# Effects of Binder Substitutions at the DUF4468 Domain Interface

The target is a DUF4468 domain-containing protein from Bacteroidales.

Target sequence: MKKRTINFMLLTITSLLCAVSSLSAQSRISSEYLKGAVPMEEGEIVFRKSFNAPGMSRDSLMSLTREWINGRENQEENRSCRVLIFDEEKGSIVAGCSEKLVFRSSMFLLDQSDINYNIHAICTPESVNMTIIRIRYKYDNERYTAEEIIADEVSLRKNQTEISRSSQKWRIKTIDFVKDLFNDYHIFLSDKK

Starting binder, a nanobody (VHH), with both chains numbered sequentially as shown: QVQLVESGGGSVQAGGSLRLSCAASGNILSFAMVGWFRQGPGKEREGVASILTSDGKTYYTDSVKGRFTISQDNAKNTIYLQMNSLKPEDTAMYFCAGMSRDLSGRVTIDGFVYWGRGTQVTVSS

The predicted pose of the binder on its target:
Amino acid sequence: MKKRTINFMLLTITSLLCAVSSLSAQSRISSEYLKGAVPMEEGEIVFRKSFNAPGMSRDSLMSLTREWINGRENQEENRSCRVLIFDEEKGSIVAGCSEKLVFRSSMFLLDQSDINYNIHAICTPESVNMTIIRIRYKYDNERYTAEEIIADEVSLRKNQTEISRSSQKWRIKTIDFVKDLFNDYHIFLSDKK
Amino acid sequence: QVQLVESGGGSVQAGGSLRLSCAASGNILSFAMVGWFRQGPGKEREGVASILTSDGKTYYTDSVKGRFTISQDNAKNTIYLQMNSLKPEDTAMYFCAGMSRDLSGRVTIDGFVYWGRGTQVTVSS
Repeated sequence: MKKRTINFMLLTITSLLCAVSSLSAQSRISSEYLKGAVPMEEGEIVFRKSFNAPGMSRDSLMSLTREWINGRENQEENRSCRVLIFDEEKGSIVAGCSEKLVFRSSMFLLDQSDINYNIHAICTPESVNMTIIRIRYKYDNERYTAEEIIADEVSLRKNQTEISRSSQKWRIKTIDFVKDLFNDYHIFLSDKK
Repeated sequence: QVQLVESGGGSVQAGGSLRLSCAASGNILSFAMVGWFRQGPGKEREGVASILTSDGKTYYTDSVKGRFTISQDNAKNTIYLQMNSLKPEDTAMYFCAGMSRDLSGRVTIDGFVYWGRGTQVTVSS
């Protein structure tokens, strides 16, 4: 009798805690893609991240970053990535990249866009500042800029608490794409120490 | 013009295994997705499994999950369907089909426009 009563109270408490936890996790995930997740500078979307590289000279970082960009070229993964400017005087590198942004796939469905973007890396002693800019899409034979689809003023609704249905896949998947891109570079640098 | 050629069909007892091959005459990576389809006697054609060629992600219809495995060998320019624990209801003509890599947008089953001629699989009780 006592064991059953205790188990019932434990089940009830556990169910309530799970419900609260689910709501909290859902809110946190949504805010990840809301106001501030798509920064703007002078009317252009600019994703920026700095990378610490202790013990590495500026010139080593320039060479490594070019190696990383060239290594992204991959026909099997539908990826093109090419150095456009290698400015040794300024410590700056510009690359032009094109690949597929997959929104969803299932057994006989593929929803994807072409995504084109530039990488601008500024190398200094022990540091790289990387920006992703000029984000463009090609989808259903139409071309779009990221500013037209995923900027806060275009894509956020209800006082910036929701993403509009039409922008949702674009905003979420572009933010995730850029985060993965930065993480790939971080891993690449870590492996070179 | 890329062609797809299936092979590996045949007759097998229930519980047996077969491996189907889908060889491409051109680069298999010219397809964004390659799928296996089947058509049993008097039945409509149905999807079985598919693979996204860029990253190897796989999908299966419910009736074959855990029994069939689709895989990709880029060096041999081939997509495989390993069929284990075969049942009489798996008896069908099996087709390989490809969806072009150049497509963008939301592409469904109608985007599979490159088809092989098929290979027969017969599973006896």

The structures and outcomes below are all computed by a structural model, not measured; they are plausible but untested.

## 1. G56R + V107L

The first trial joins G56R in CDR2 to V107L in CDR3. Predicted affinity is higher, and both substitutions enter the current lead. Neither G56 nor R56 holds a steady contact with the target. At position 107, valine and leucine alike pair backbone to backbone with target L110. Leucine's extra bulk may suit this greasy spot, but the listed contacts do not change, so they leave the gain unexplained.

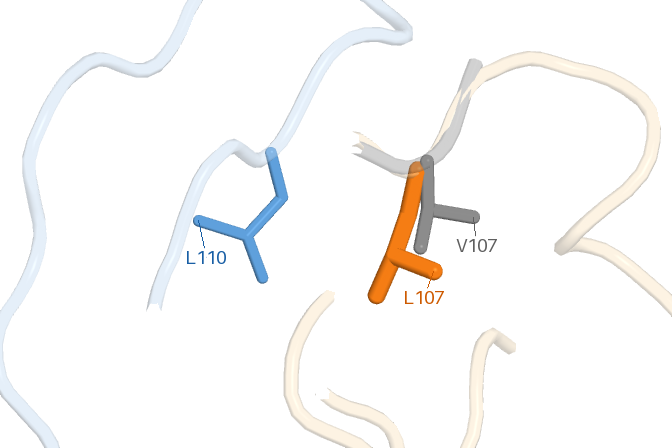
V107L beside target L110, with the old side chain in gray, the new one in orange and the target in blue. Each close-up shows one of several predicted models, with close polar atoms joined by dashes; the text counts only contacts that most of the models share.

## 2. M33L + R106T

This trial changes M33 in CDR1 to leucine and R106 in CDR3 to threonine. The modelled interaction gets much weaker, so the current lead stands. L33 still grazes target S106, M107 and L109, but no longer F108. R106 lies against L109 and D111, and its backbone hydrogen-bonds to Y139. T106 instead uses its side chain to hydrogen-bond to D111 and Y139, and loses L109. A likely factor is the loss of arginine's length and positive charge beside acidic D111, though M33L may contribute.

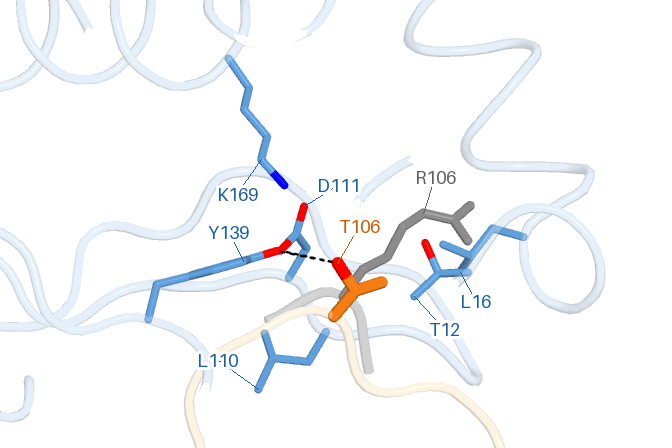
R106T near target L110, D111 and Y139, with the old binder laid onto the new pose.

## 3. G35P + S104P

Two prolines are introduced here, at G35 in CDR1 and S104 in CDR3. The variant is predicted to bind far worse, and neither is kept. In the current lead, G35 only grazes target F108, while the S104 side chain hydrogen-bonds to the backbones of K138 and D140. The model finds no reliable placement for the variant, so its contacts cannot be compared. Proline stiffens the backbone and lacks serine's hydroxyl, which probably hurts at 104; the trial cannot separate the two positions.

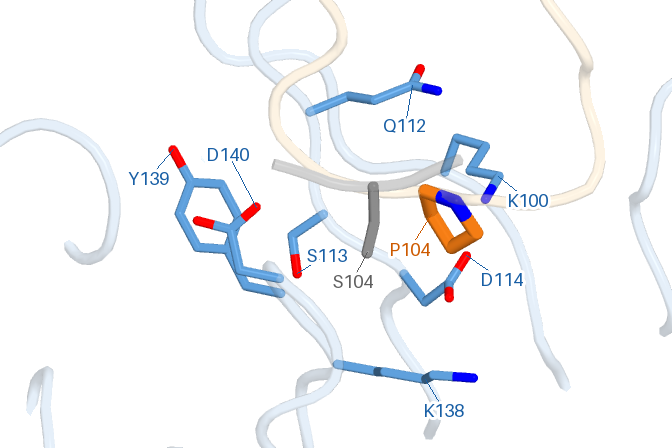
S104P near target K138, Y139 and D140, with the variant laid onto the earlier design's pose.

## 4. Y59F + L107N + T108M

The trial combines Y59F in CDR2 with L107N and T108M in CDR3. Predicted affinity is lower, and the current lead is unchanged. Y59 hydrogen-bonds to both the side chain and the backbone of target S105; F59 still rests against S105, S106 and M107 but loses both bonds. N107 keeps the backbone pairing with L110, and M108 gains contact with L109. The missing tyrosine hydroxyl is a plausible cause, as is a polar asparagine beside L110.

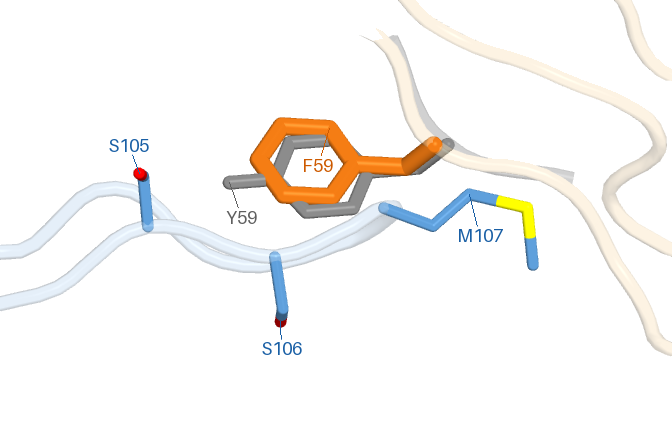
Y59F against target S105, S106 and M107.

## 5. L107M + F112S

Both substitutions, L107M and F112S, fall in CDR3. The modelled interaction is much weaker, and the current lead carries on as before. M107 retains the backbone pairing with L110. F112 lies flat against nothing else of note but target F108, and S112 has no steady contact at all. Nearby, S50 loses its contacts with M107, while M99 moves from L110 to F108. Replacing a large aromatic with a small polar residue beside F108 probably costs the most, though L107M is not ruled out.

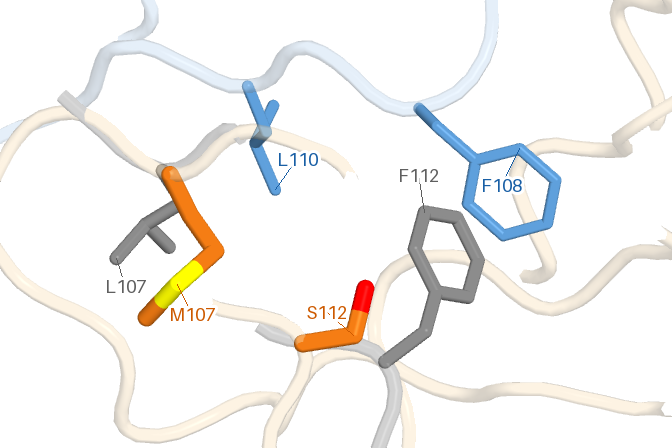
L107M and F112S near target F108 and L110.

## 6. S54R + G105S

Here S54 in CDR2 becomes arginine and G105 in CDR3 becomes serine. The pair is predicted to bind far worse and is not adopted. S54 touches nothing steadily, whereas R54 reaches target E76, E77 and N78. S105 keeps glycine's backbone pairing with Q112 and adds contact with D140. Elsewhere, T61 loses M107, R101 loses N78, and S104 loses its bond to the K138 backbone. Arginine's charge should suit the two glutamates, so the added side chain at 105 may be crowding its neighbors.

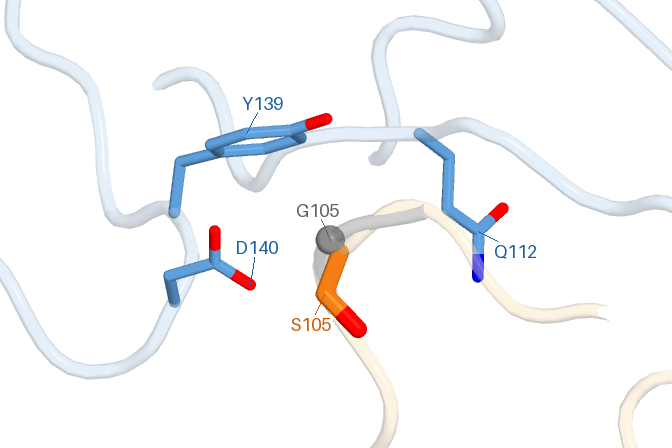
G105S near target Q112, Y139 and D140.

## 7. L103D + S104N

Two neighbors in CDR3 change together, L103D and S104N. Predicted affinity is higher, and both join the current lead. The backbone at 103 keeps its hydrogen bond to target Q112 and gains one to K100. The S104 side chain bonds to the backbones of K138 and D140; N104 bonds to those of D140 and N141 and also rests against Y139. An acidic residue near the positive charge of K100 is a reasonable explanation, but the two substitutions are not separated.

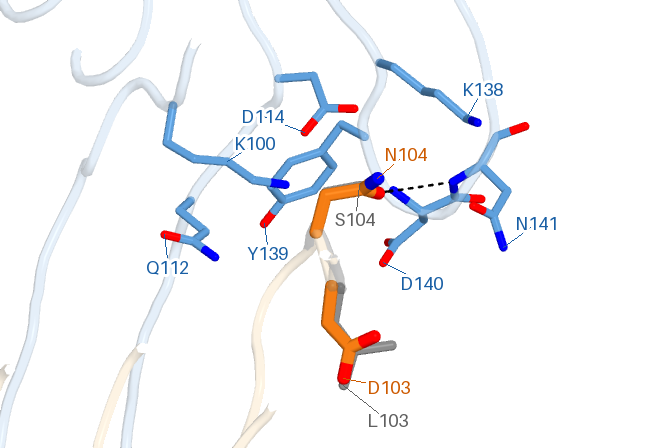
S104N and L103D near target K100, Q112, Y139, D140 and N141.

## 8. N27R + L52T + L107I

This trial spans three loops: N27R in CDR1, L52T in CDR2 and L107I in CDR3. The variant is predicted to bind worse, leaving the current lead in place. Residue 27 has no steady contact before or after. L52 lies against target S105 and L110, which T52 only grazes. I107 keeps the backbone pairing with L110. The smaller, more polar threonine probably gives up hydrophobic contact with L110, although the change at 107 could matter too.

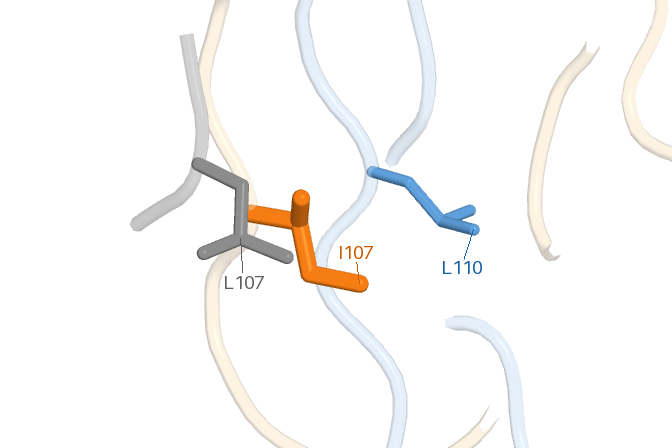
L107I beside target L110, with the old binder laid onto the new pose.

## 9. N104S + L107V

Both CDR3 positions return to their starting residues, N104S and L107V. The modelled interaction gets weaker, so N104 and L107 stay in the current lead. S104 keeps a side-chain bond to the D140 backbone but loses the one to N141 and the contact with Y139. V107 pairs with L110 as leucine does. R56 gains a salt bridge with target E76, which does not rescue the variant. Serine's shorter side chain offers less reach, a likely but unisolated cause.

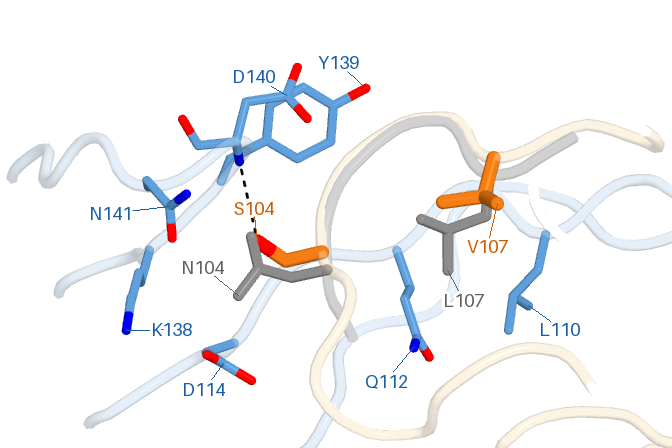
N104S and L107V near target L110, Y139, D140 and N141.

## 10. L29Y + N104T + G111S

The substitutions are L29Y in CDR1 with N104T and G111S in CDR3. Predicted affinity is higher, and all three are carried forward. Y29 rests against target E76, as L29 did. T104 keeps the side-chain bond to the D140 backbone, gives up N141 and Y139, and meets S113. Residue 111 has no steady contact either way. L107 now also touches the L110 side of the interface, while R106 loses its backbone bond to Y139. These mixed changes do not show which substitution helps.

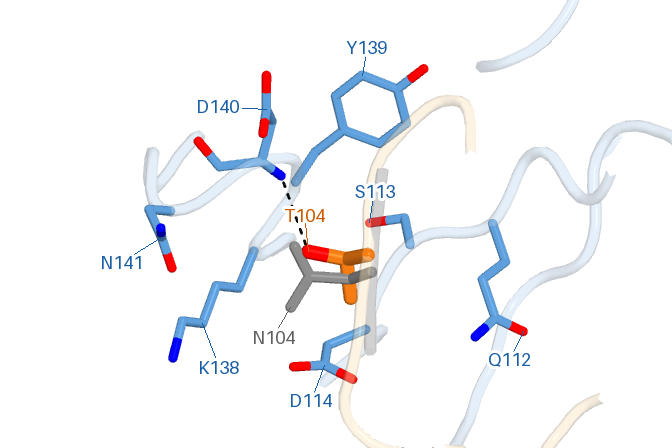
N104T near target S113, Y139, D140 and N141.

## 11. Y29F + T104N

This trial pairs Y29F in CDR1 with T104N in CDR3. Predicted affinity is essentially unchanged, and the current lead keeps Y29 and T104. F29 still lies against target E76. N104 regains Y139 and the bond to the N141 backbone while keeping S113 and D140, and the backbones of D102 and D103 gain bonds to K100. These extra contacts bring no predicted gain. Phenylalanine retains the aromatic ring, which may be why losing the hydroxyl matters little.

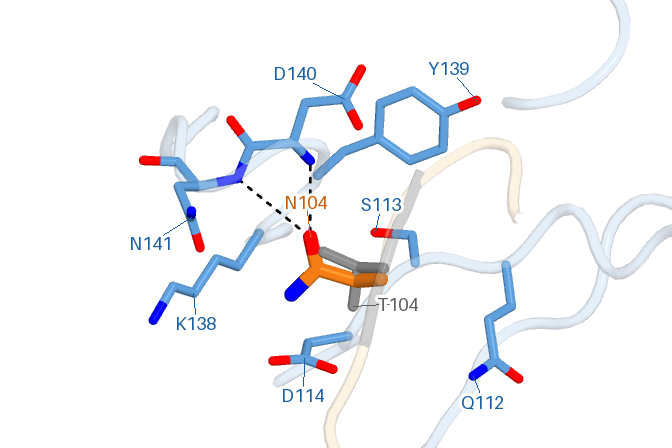
T104N near target S113, Y139, D140 and N141.

## 12. G35L + D103L + T104H

G35L in CDR1 is tested with D103L and T104H in CDR3. The variant is predicted to bind worse, and none of the three is retained. L35 rests against target M107 and F108, and H104 touches K138, Y139, D140 and N141 while keeping its bond to the D140 backbone. L103 keeps the backbone bond to Q112. Yet the whole pose shifts: F37 leaves F108 for I6 and F8, S50 loses F108, and T61 loses M107. The added bulk at 35 and 104 may force this movement.

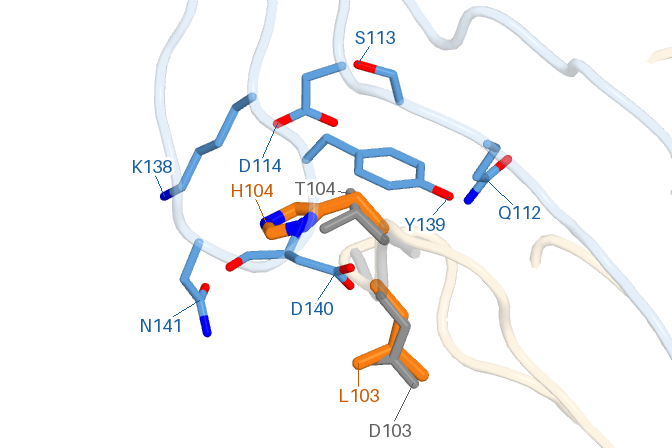
T104H and D103L near target Q112, K138, Y139 and D140, with the old binder laid onto the new pose.

## 13. T108R + I109L

Adjacent CDR3 residues change here, T108R and I109L. The modelled interaction is about as strong as before, and the current lead keeps T108 and I109. T108 grazes target F108, while R108 rests against L109. L109 of the binder still touches F108 but loses the backbone pairing that I109 makes with it. Isoleucine and leucine are similar in size and greasiness, which fits the small effect; a gain at one position could also be hiding a loss at the other.

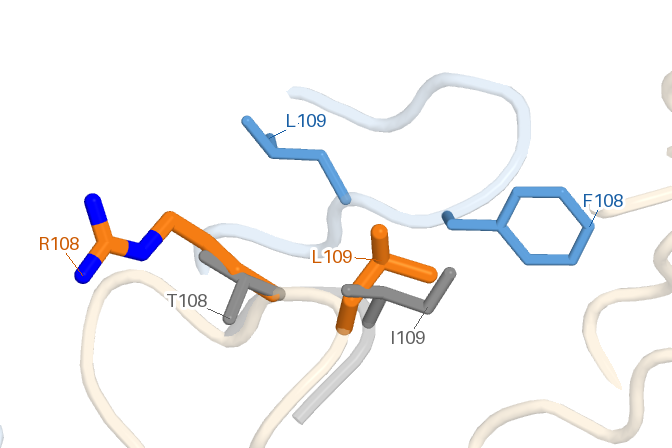
I109L and T108R near target F108 and L109.

## 14. S50V + Y59M + T108Y

The trial joins S50V and Y59M in CDR2 to T108Y in CDR3. Predicted affinity is much lower, and the current lead is untouched. V50 moves from target F108 to M107. M59 still rests against S105, S106 and M107 but makes neither of tyrosine's hydrogen bonds to S105. Y108 gains L109, K57 gains a bond to S105, and F112 loses F108. Methionine cannot replace tyrosine's hydroxyl, a probable part of the loss, though three changes are mixed here.

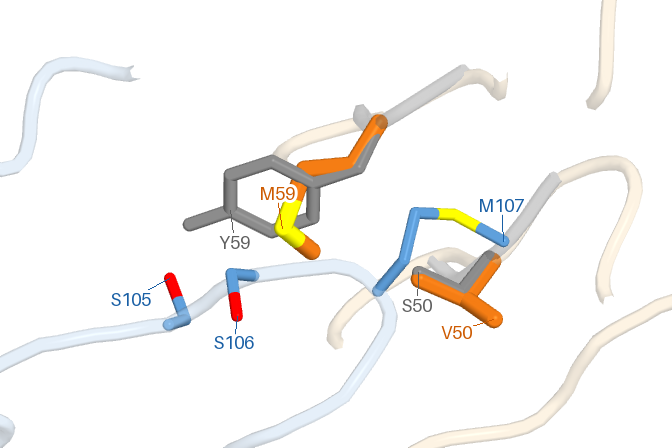
Y59M and S50V near target S105, S106 and M107, with the old binder laid onto the new pose.

## 15. Y29F + D102Q

Y29F in CDR1 returns, now with D102Q in CDR3. The variant is predicted to bind about equally well, and the current lead keeps Y29 and D102. F29 lies against target E76 just as tyrosine does. D102 grazes N78 and K100; Q102 grazes only K100. With such slight contact at 102, exchanging an acid for a neutral amide of similar size would be expected to matter little.

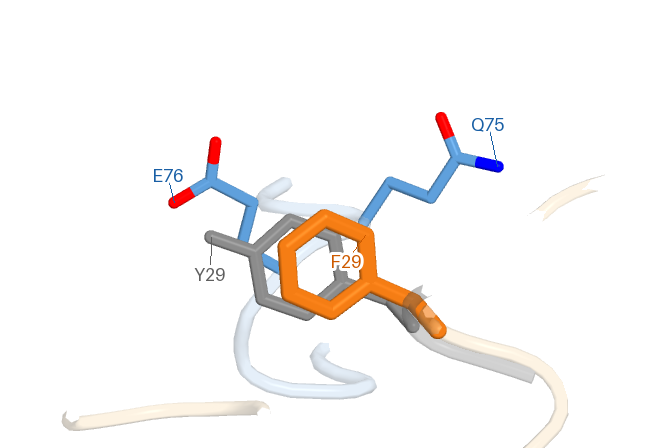
Y29F near target Q75 and E76.

## Final design

The best design is the lead set in trial 10, carrying L29Y, G56R, L103D, S104T, V107L and G111S. Its predicted affinity is far higher than the starting binder's.

Final binder sequence: QVQLVESGGGSVQAGGSLRLSCAASGNIYSFAMVGWFRQGPGKEREGVASILTSDRKTYYTDSVKGRFTISQDNAKNTIYLQMNSLKPEDTAMYFCAGMSRDDTGRLTIDSFVYWGRGTQVTVSS

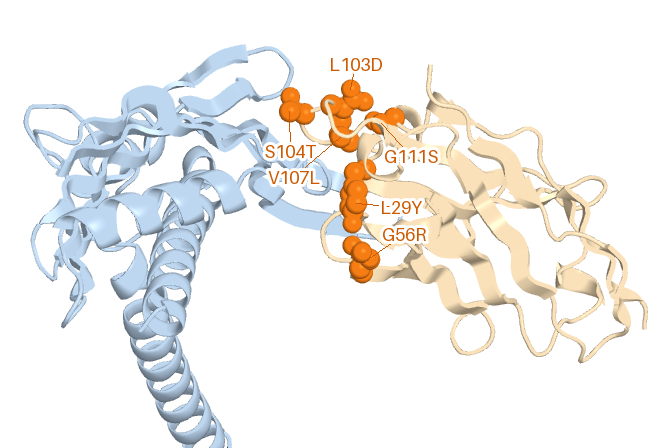
The whole final complex, with the target in pale blue, the binder in pale orange and the side chains that differ from the start as orange spheres.

## What this target wants from a binder

The predictions favor a hydrophobic core around target F108 and L110. F112, F37 and I109 face F108, while L52, M99 and L107 face L110. F112 should probably stay aromatic and L52 greasy. Leucine is the safest choice at 107: valine, isoleucine, methionine and asparagine all preserve the backbone pairing, yet each appears only in weaker combinations or, for valine, in the weaker start.

Around this core, the predictions favor tyrosine at 59, where both replacements lose the bonds to S105, and arginine at 106, beside D111. Position 104 suits a modest polar side chain that can bond to the D140 backbone; threonine and asparagine both serve, while proline and histidine appear in weaker variants. Aspartate at 103 looks preferable to leucine, and an aromatic at 29 is well tolerated beside E76.

It seems wise to avoid proline or bulk at G35, and any side chain at G105. These cautions remain tentative because every trial combined substitutions. More contacts do not guarantee a better prediction, as S54R and T104H show in their combinations.